Target, a DUF3168 domain-containing protein: MTTPAILMRQRIEAALTGLLGAYTLPGGEVVPAINLGDPPEGTTVQGLECLIATNPKPITPDMFGIPDLPRAYPVRLVNHDGGPDALQDATNALAQVFWPFWDEPRLQEATADIPEQSTMSLLYDPSQFLEETP

Starting minibinder: SRRAKLRLQLRLMRPLRRVFYRLAAYVSPEQRAELYRFSRDMFTVLDEVVEAVEPDEAGEAERRFAARAEREGRAFARRHGLDPDEVFA

This is the structural model for those sequences.
């Protein structure tokens, strides 16, 4: 029952080990601040949040030149007082696993009402993640 | 300075991404793994540049890295039987 989206969530969470903040869910459970799509209404968040789009973007064949197309998963990193290095450390950690990013990464500085955030699109390419067997 | 390094990192990613996707349009499926390996090697160089650069050198470092990324991309093309002038036209 592991879909590509669930696999990407697992790999992203693993890449961000030690970097993610925490959600407190409506029932009081505390979990890492990472989710496919928006967390349940009533969830509070501290530290670095990672939101993964539920619907990946297909990659145009004539721009990538392969018959079995990768998918691009938009990711939004939101820094809820996770410290001044949170976005850089997370961006670097994701790049170490998922480089190259599909879209140009963007940085949005904090405003009074909106935490700073960074966006990028991570490739899921099955050929890159396949394990060889003897 | 930390914000400046993040900004530089994101800016250097642009030319490296461009080189990757120009090559990606031309490589065969058999060459795909080599292209990804090349790209990860170049990201290591990118990371080293970001860590070494002083704030007042960022513009020059970006220009030098972009030129290096294109030179390495053209060398990759030649090694794999691709025409670098066509790939990077």
């Amino acid at each position: 029952m592991t879909t590509p989206a669930i696999l990407m969530r697992q790999r992203i969470e693993a890449a961000l080990t030690g970097l993610l903040g925490a959600y407190t869910l409506p029932g009081g459970e505390v979990v890492p601040a990472i989710n496919l799509g928006d967390p349940p209404e009533g969830t509070t968040v501290q530290g670095l949040e990672c939101l993964i789009a539920t619907n990946p973007k297909p990659i145009t064949p004539d721009m990538f030149g392969i018959p079995d197309l990768p998918r691009a998963y938009p990711v939004r990193l939101v820094n809820h007082d996770g410290g001044p290095d949170a976005l850089q450390d997370a961006t670097n950690a994701l790049a170490q696993v998922f480089w190259p990013f599909w879209d140009e990464p963007r940085l949005q500085e904090a405003t009074a009402d909106i935490p700073e955030q960074s966006t990028m699109s991570l490739l899921y390419d099955p050929s890159q993640f396949l394990e060889e067997t003897p | 300075s930390r914000r400046a390094k993040l900004r530089l990192q994101l800016r250097l990613m642009r030319p490296l991404r461009r080189v990757f996707y120009r090559l990606a349009a031309y490589v065969s499926p058999e060459q795909r793994a080599e292209l990804y390996r090349f790209s990860r090697d170049m990201f290591t160089v990118l990371d080293e540049v970001v860590e070494a650069v002083e704030p007042d050198e960022a513009g020059e470092a970006e220009r030098r890295f972009a030129a290096r990324a294109e030179r390495e991309g053209r060398a990759f093309a030649r090694r794999h039987g691709l025409d670098p002038d066509e790939v990077f036209a």

All structures and binding outcomes described here are computed, not measured.

## Variant 1: R3H + F20W

What happens when R3H + F20W puts new rings on the binder's first helix?

Prediction: Binding is essentially unchanged, and the starting design stays. H3 keeps the arginine's contact with target L107 and replaces its salt bridge to target E116 with a hydrogen bond, while binder R2 picks up a salt bridge there. W20 rests on target F64 and P100, as phenylalanine does. Binder A24, R32 and S39 lose contacts, but the swaps themselves largely preserve the old roles.

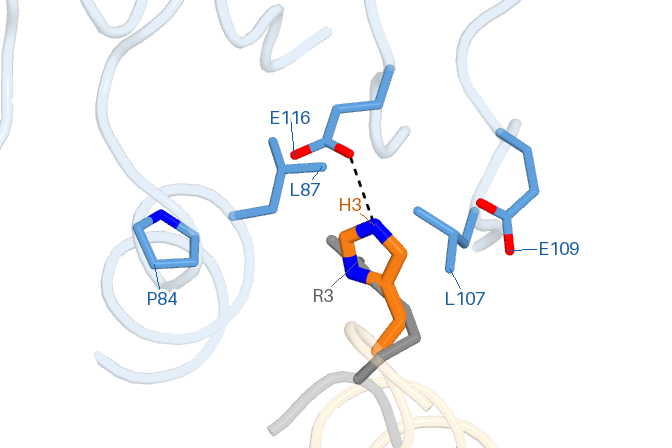
R3H near target L107, E109 and E116, with the old side chain gray, the new one orange and target residues blue. Only one of the repeated predictions is pictured each time, with dashes for its possible hydrogen bonds; the text follows the consensus of the predictions, so the two can differ.

## Variant 2: R14Y

How does the starting design respond to R14Y, midway along the first helix?

Prediction: It binds much more weakly in the model, so the swap is dropped. Binder R14 forms a salt bridge with target E104, which a neutral tyrosine cannot do. That loss is a plausible cause, although the variant has no reliable placement to inspect.

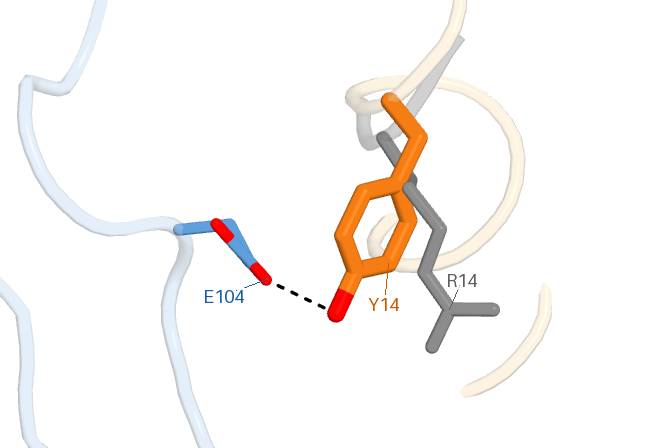
R14Y beside target E104.

## Variant 3: L6I + Y21V

Do the branched side chains of L6I + Y21V suit the first helix?

Prediction: Binding is sharply reduced, and neither swap is kept. Binder L6 touches target Q88 and L107, while Y21 lies against target F64, P100 and W102. Isoleucine and valine branch close to the backbone, which helices tend to disfavor. With both changed and the binding arrangement uncertain, neither can be singled out.

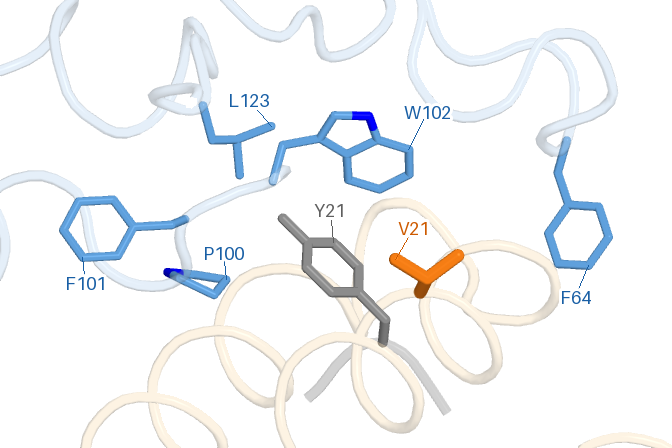
Y21V near target F64, P100 and W102.

## Variant 4: L6S + F20S

What if L6S + F20S places small polar residues on the same helix?

Prediction: This variant is expected to bind far more weakly and is set aside. Serine probably cannot replace the nonpolar surface that binder L6 offers target Q88 and L107, or that F20 offers target F64 and P100. The model finds no convincing fit, and the effects of the two swaps cannot be separated.

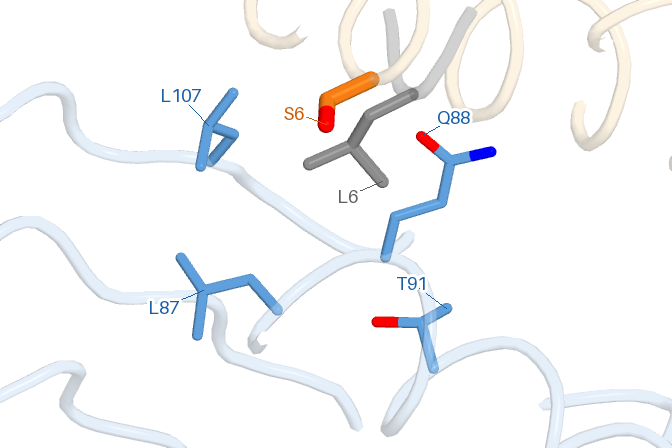
L6S among target L87, Q88, T91 and L107.

## Variant 5: R2M

Does R2M, near the start of the binder, make a difference?

Prediction: Binding is reduced, so R2 stays for now. The arginine lies against the acidic target residue D85. Methionine is also long and flexible, but it may be a poor neighbor for a carboxylate because it is nonpolar. Its own contacts cannot be reliably assigned.

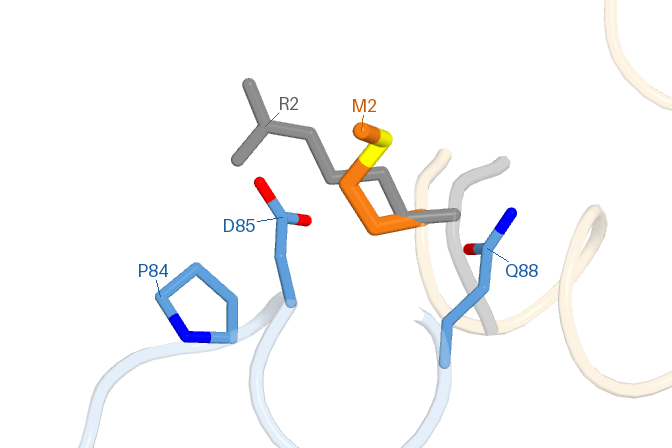
R2M near target P84, D85 and Q88.

## Variant 6: S39E

How does the binder's second helix take to S39E?

Prediction: Modelled binding drops steeply, and the swap is discarded. Binder S39 hydrogen-bonds to target W99. Glutamate would bring extra length and a negative charge up to that largely nonpolar residue. This suggests a poor fit, though no trustworthy complex emerges to show it.

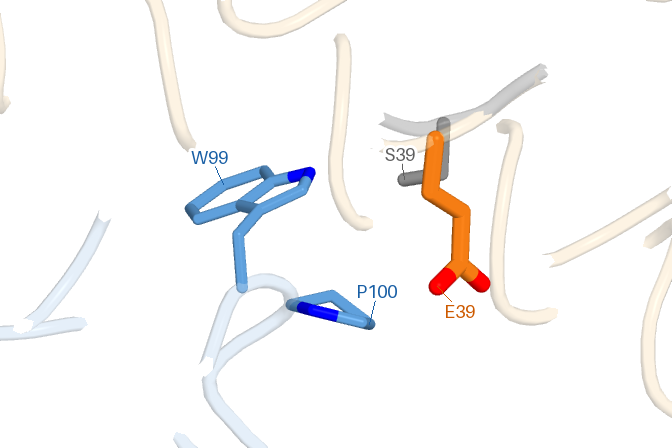
S39E beside target W99 and P100, with the variant laid onto the earlier design's pose.

## Variant 7: Y21I

What does Y21I do on its own in the first helix?

Prediction: Binding is greatly reduced, leaving the starting design as the best design so far. Binder Y21 spans target F64, P100 and W102, and the isoleucine variant cannot be placed with confidence. As in the variant containing V21, a short, branched side chain may lack the reach this site needs or sit badly in the helix.

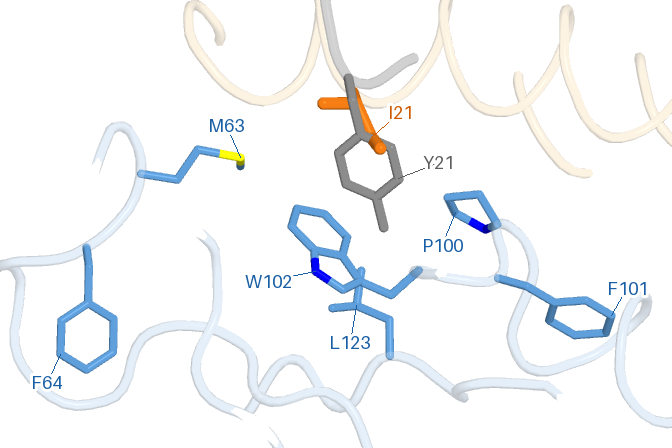
Y21I near target F64, P100 and W102.

## Variant 8: R2H + R17K

Can R2H + R17K stand in for two arginines of the first helix?

Prediction: The variant is predicted to bind more weakly and is not adopted. H2 touches target P84 instead of D85. K17 keeps the arginine's contact with target W99 and its hydrogen bonds to the backbone of F101 and W102, but leaves D103 for a salt bridge with E104. Binder R14 loses its own bridge to E104, so the lysine may simply take over an existing partner. Either swap could be responsible.

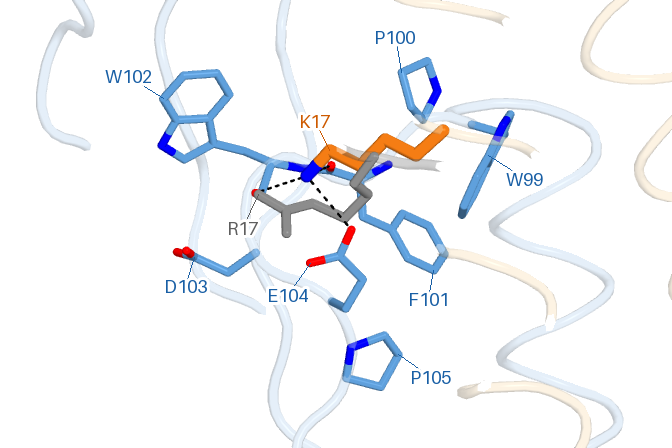
R17K along the target stretch from W99 to P105.

## Variant 9: L6Y

What comes of L6Y, early in the first helix?

Prediction: Binding is greatly improved, and this becomes the best design so far. Binder Y6 retains leucine's contacts with target Q88 and L107, extends to L87 and T91, and hydrogen-bonds to T91 and S118. The ring appears to fill more of the space between a target helix and the neighboring strands, while its hydroxyl finds polar partners. Binder R17 also gains a hydrogen bond to the backbone of target D103.

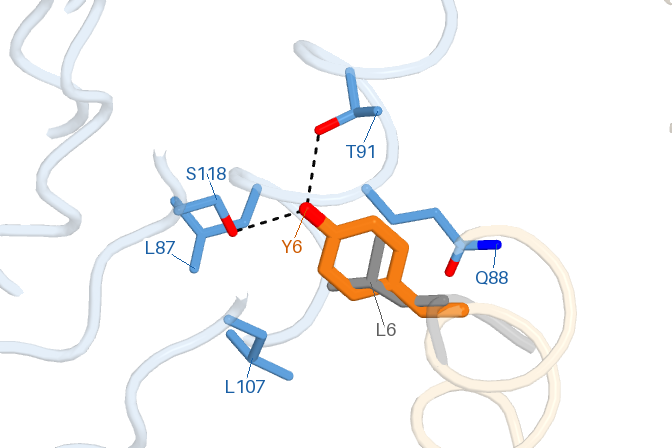
L6Y among target L87, Q88, T91, L107 and S118.

## Variant 10: Y6Q

With tyrosine now in place, what is the effect of Y6Q?

Prediction: The variant binds far more weakly in the model, so Y6 is retained. Binder Q6 touches only target Q88 and L107, giving up L87 and the hydrogen bonds to T91 and S118. Binder Q9 also loses its bond to target N92. Being able to form hydrogen bonds seems insufficient here without the reach and shape of the ring.

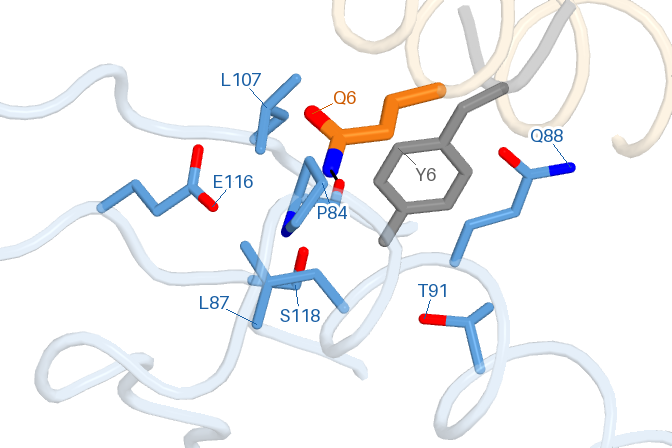
Y6Q near target L87, Q88, T91, L107 and S118.

## Variant 11: A33T

Does A33T in the second helix matter?

Prediction: Binding is about the same, and the swap is not carried forward. Neither alanine nor threonine at binder position 33 makes lasting contact with the target, which probably explains the indifference. Binder R40 gains a hydrogen bond to the backbone of target V97, with no evident benefit.

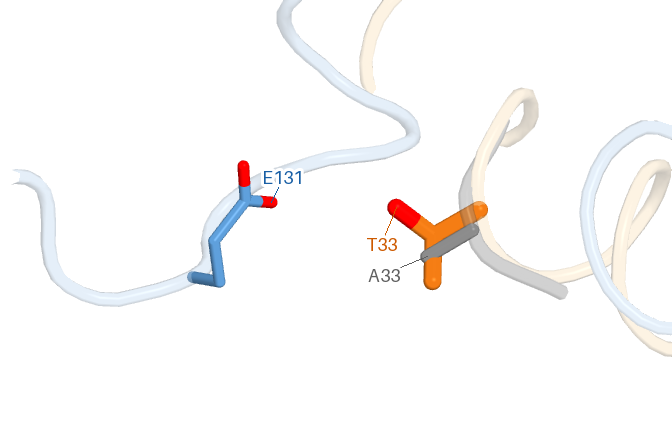
A33T with target E131.

## Variant 12: L10F + Y36A

What follows when L10F + Y36A adds a ring to the first helix and removes one from the second?

Prediction: Binding is strongly reduced, and both swaps are rejected. Binder F10 keeps leucine's contact with target P105 and adds T91 and R106. A36, however, loses tyrosine's contacts with target P100, L123, D125 and Q128, including a hydrogen bond to D125. That loss is a tempting explanation, but neither swap is tried alone, and F10 could contribute too.

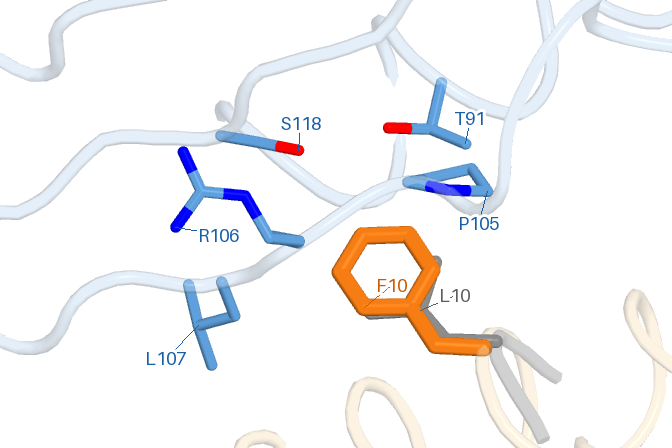
L10F near target T91, P105 and R106.

## Variant 13: R40Y

Is the second helix a place for R40Y?

Prediction: The variant is expected to bind more weakly, so R40 stays. The binder's arginine only grazes target W99 and Q128, whereas tyrosine settles against W99. The contacts do not explain the decline, a reminder that an added aromatic contact need not help.

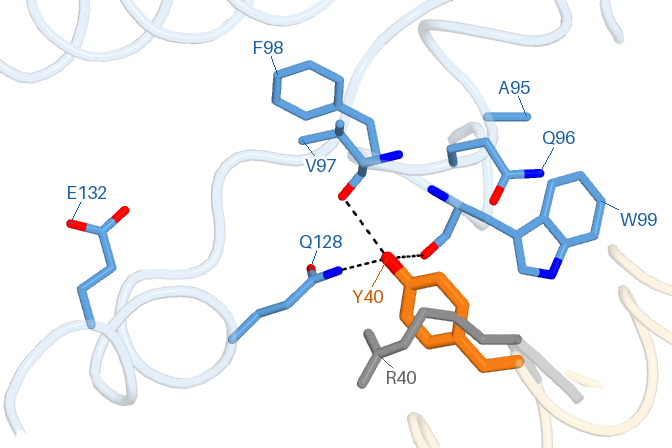
R40Y near target Q96, V97, W99 and Q128.

## Variant 14: R2S + Y21K

How does R2S + Y21K, at opposite ends of the first helix, compare with the best design so far?

Prediction: It binds more tightly in the model, and both swaps are carried forward alongside Y6. Binder S2 replaces arginine's salt bridge to target D85 with a hydrogen bond. Y21 touches target M63 and W102 in the preceding design; K21 leaves M63, lies along W102 and hydrogen-bonds to its backbone. Binder F20 now reaches W102 as well.

Lysine's long, unbranched chain and polar tip may offer what valine and isoleucine lack, and serine preserves a polar link to D85 that methionine cannot supply. Still, the gain belongs to the pair, since neither is tried alone.

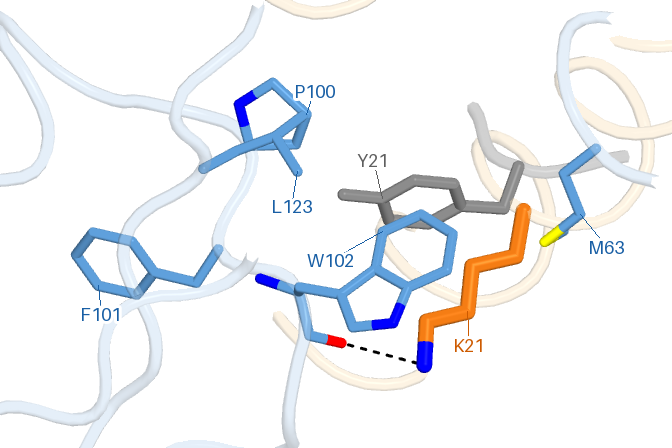
Y21K near target M63, P100 and W102.

## Variant 15: S39Y

What does S39Y do in the second helix of this updated design?

Prediction: Binding is heavily reduced, and S39 remains. Tyrosine lies against target W99 and P100 but loses the serine's hydrogen bonds to W99. Binder R17 also loses its close contact with target W99 and F101. Together with S39E, this suggests that the site has little room for a larger side chain.

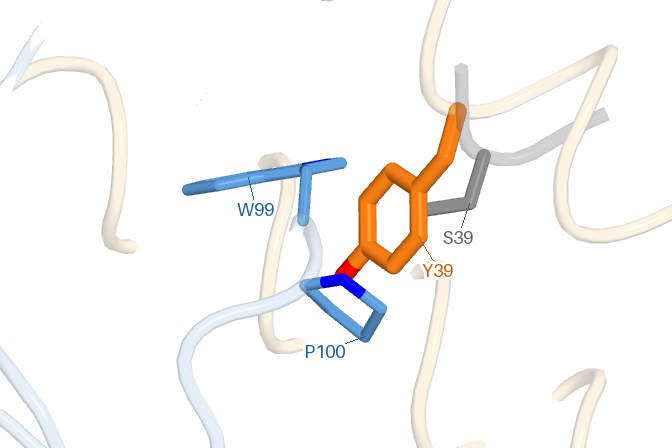
S39Y beside target W99 and P100.

## Variant 16: Q9N

How much does it matter when Q9N shortens a first-helix side chain by one carbon?

Prediction: Binding is much weaker, and the swap is dropped. Both glutamine and asparagine at binder position 9 hydrogen-bond to target N92, so the contacts do not account for the drop. Asparagine's lower preference for helices is one possible reason.

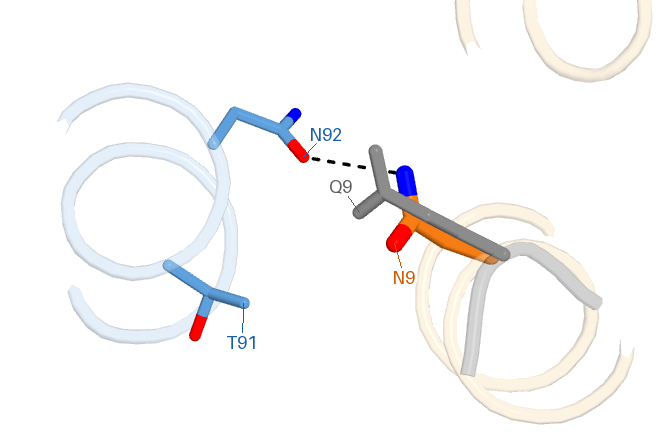
Q9N beside target T91 and N92.

## Variant 17: S39Y + R40L

What if neighboring residues of the second helix change together, as S39Y + R40L?

Prediction: Modelled binding falls substantially, and neither swap is kept. Binder Y39 gives up serine's hydrogen bonds to target W99, instead touching A95 and W99 and bonding to the backbone of A95. L40 touches target Q96 but loses the bond that R40 makes to the backbone of V97 in the best design so far. Binder M13, L16 and Y36 lose contacts too. S39Y alone already causes a large predicted loss, and R40L does not rescue it.

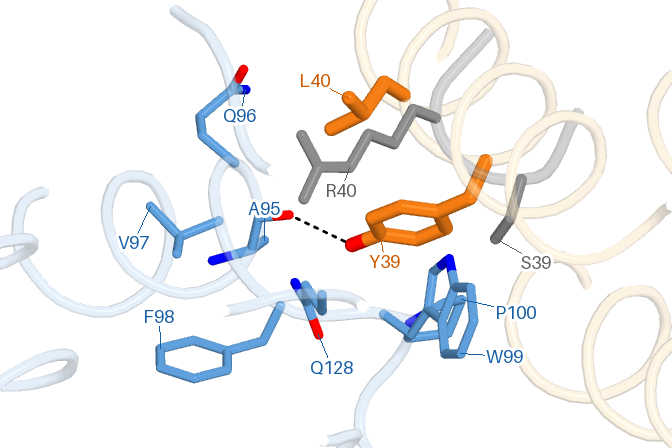
S39Y + R40L near target A95, Q96, V97 and W99.

## Variant 18: F43I

Can F43I replace a ring farther along the second helix?

Prediction: Binding is effectively unchanged, so the best design so far keeps F43. Binder I43 preserves the contacts with target A95 and W99 and adds Q96, while other contacts come and go elsewhere. This position seems to accept a sizeable nonpolar side chain, aromatic or not.

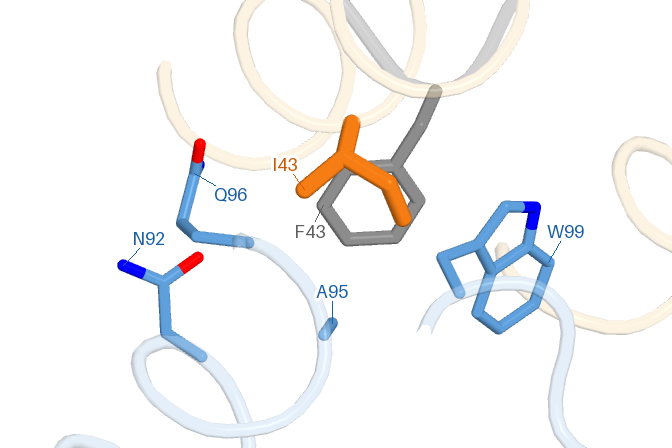
F43I near target A95, Q96 and W99.

## The best design

The overall best carries R2S + L6Y + Y21K and is predicted to bind far more tightly than the starting design, with a confidently modelled interface.

Final sequence: SSRAKYRLQLRLMRPLRRVFKRLAAYVSPEQRAELYRFSRDMFTVLDEVVEAVEPDEAGEAERRFAARAEREGRAFARRHGLDPDEVFA

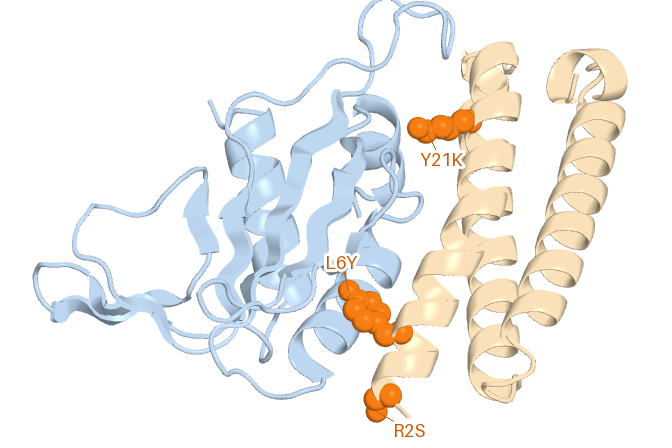
The whole final complex, with the target pale blue, the binder pale orange and the side chains that differ from the start as orange spheres.

## What this target wants from a binder

The predictions most clearly favor tyrosine at binder position 6, reaching target L87, Q88, T91 and L107 and hydrogen-bonding to T91 and S118. Leucine and glutamine both fall well short of it.

Much of the remaining interface surrounds the target loop from W99 to P105. Nonpolar binder residues L10, M13, L16, F20 and F43 cover this loop, although most are not tested alone. Tryptophan at 20, tried with R3H, and isoleucine at 43 appear tolerated. Binder Y36 adds a ring against target P100 and a hydrogen bond to D125.

Among the binder's polar residues, the predictions favor glutamine at 9 for target N92, arginine at 14 for target E104, and a small serine at 39 beside target W99. They also support keeping R17 against the loop's backbone, and R40. Serine at 2, bonding to target D85, and lysine at 21, lying along target W102, are favored as a pair.

In the binder, the predictions argue against methionine at 2, asparagine at 9, tyrosine at 14 or 40, short branched residues at 21, and larger side chains at 39. Extra contacts are not enough by themselves, especially when they displace existing hydrogen bonds.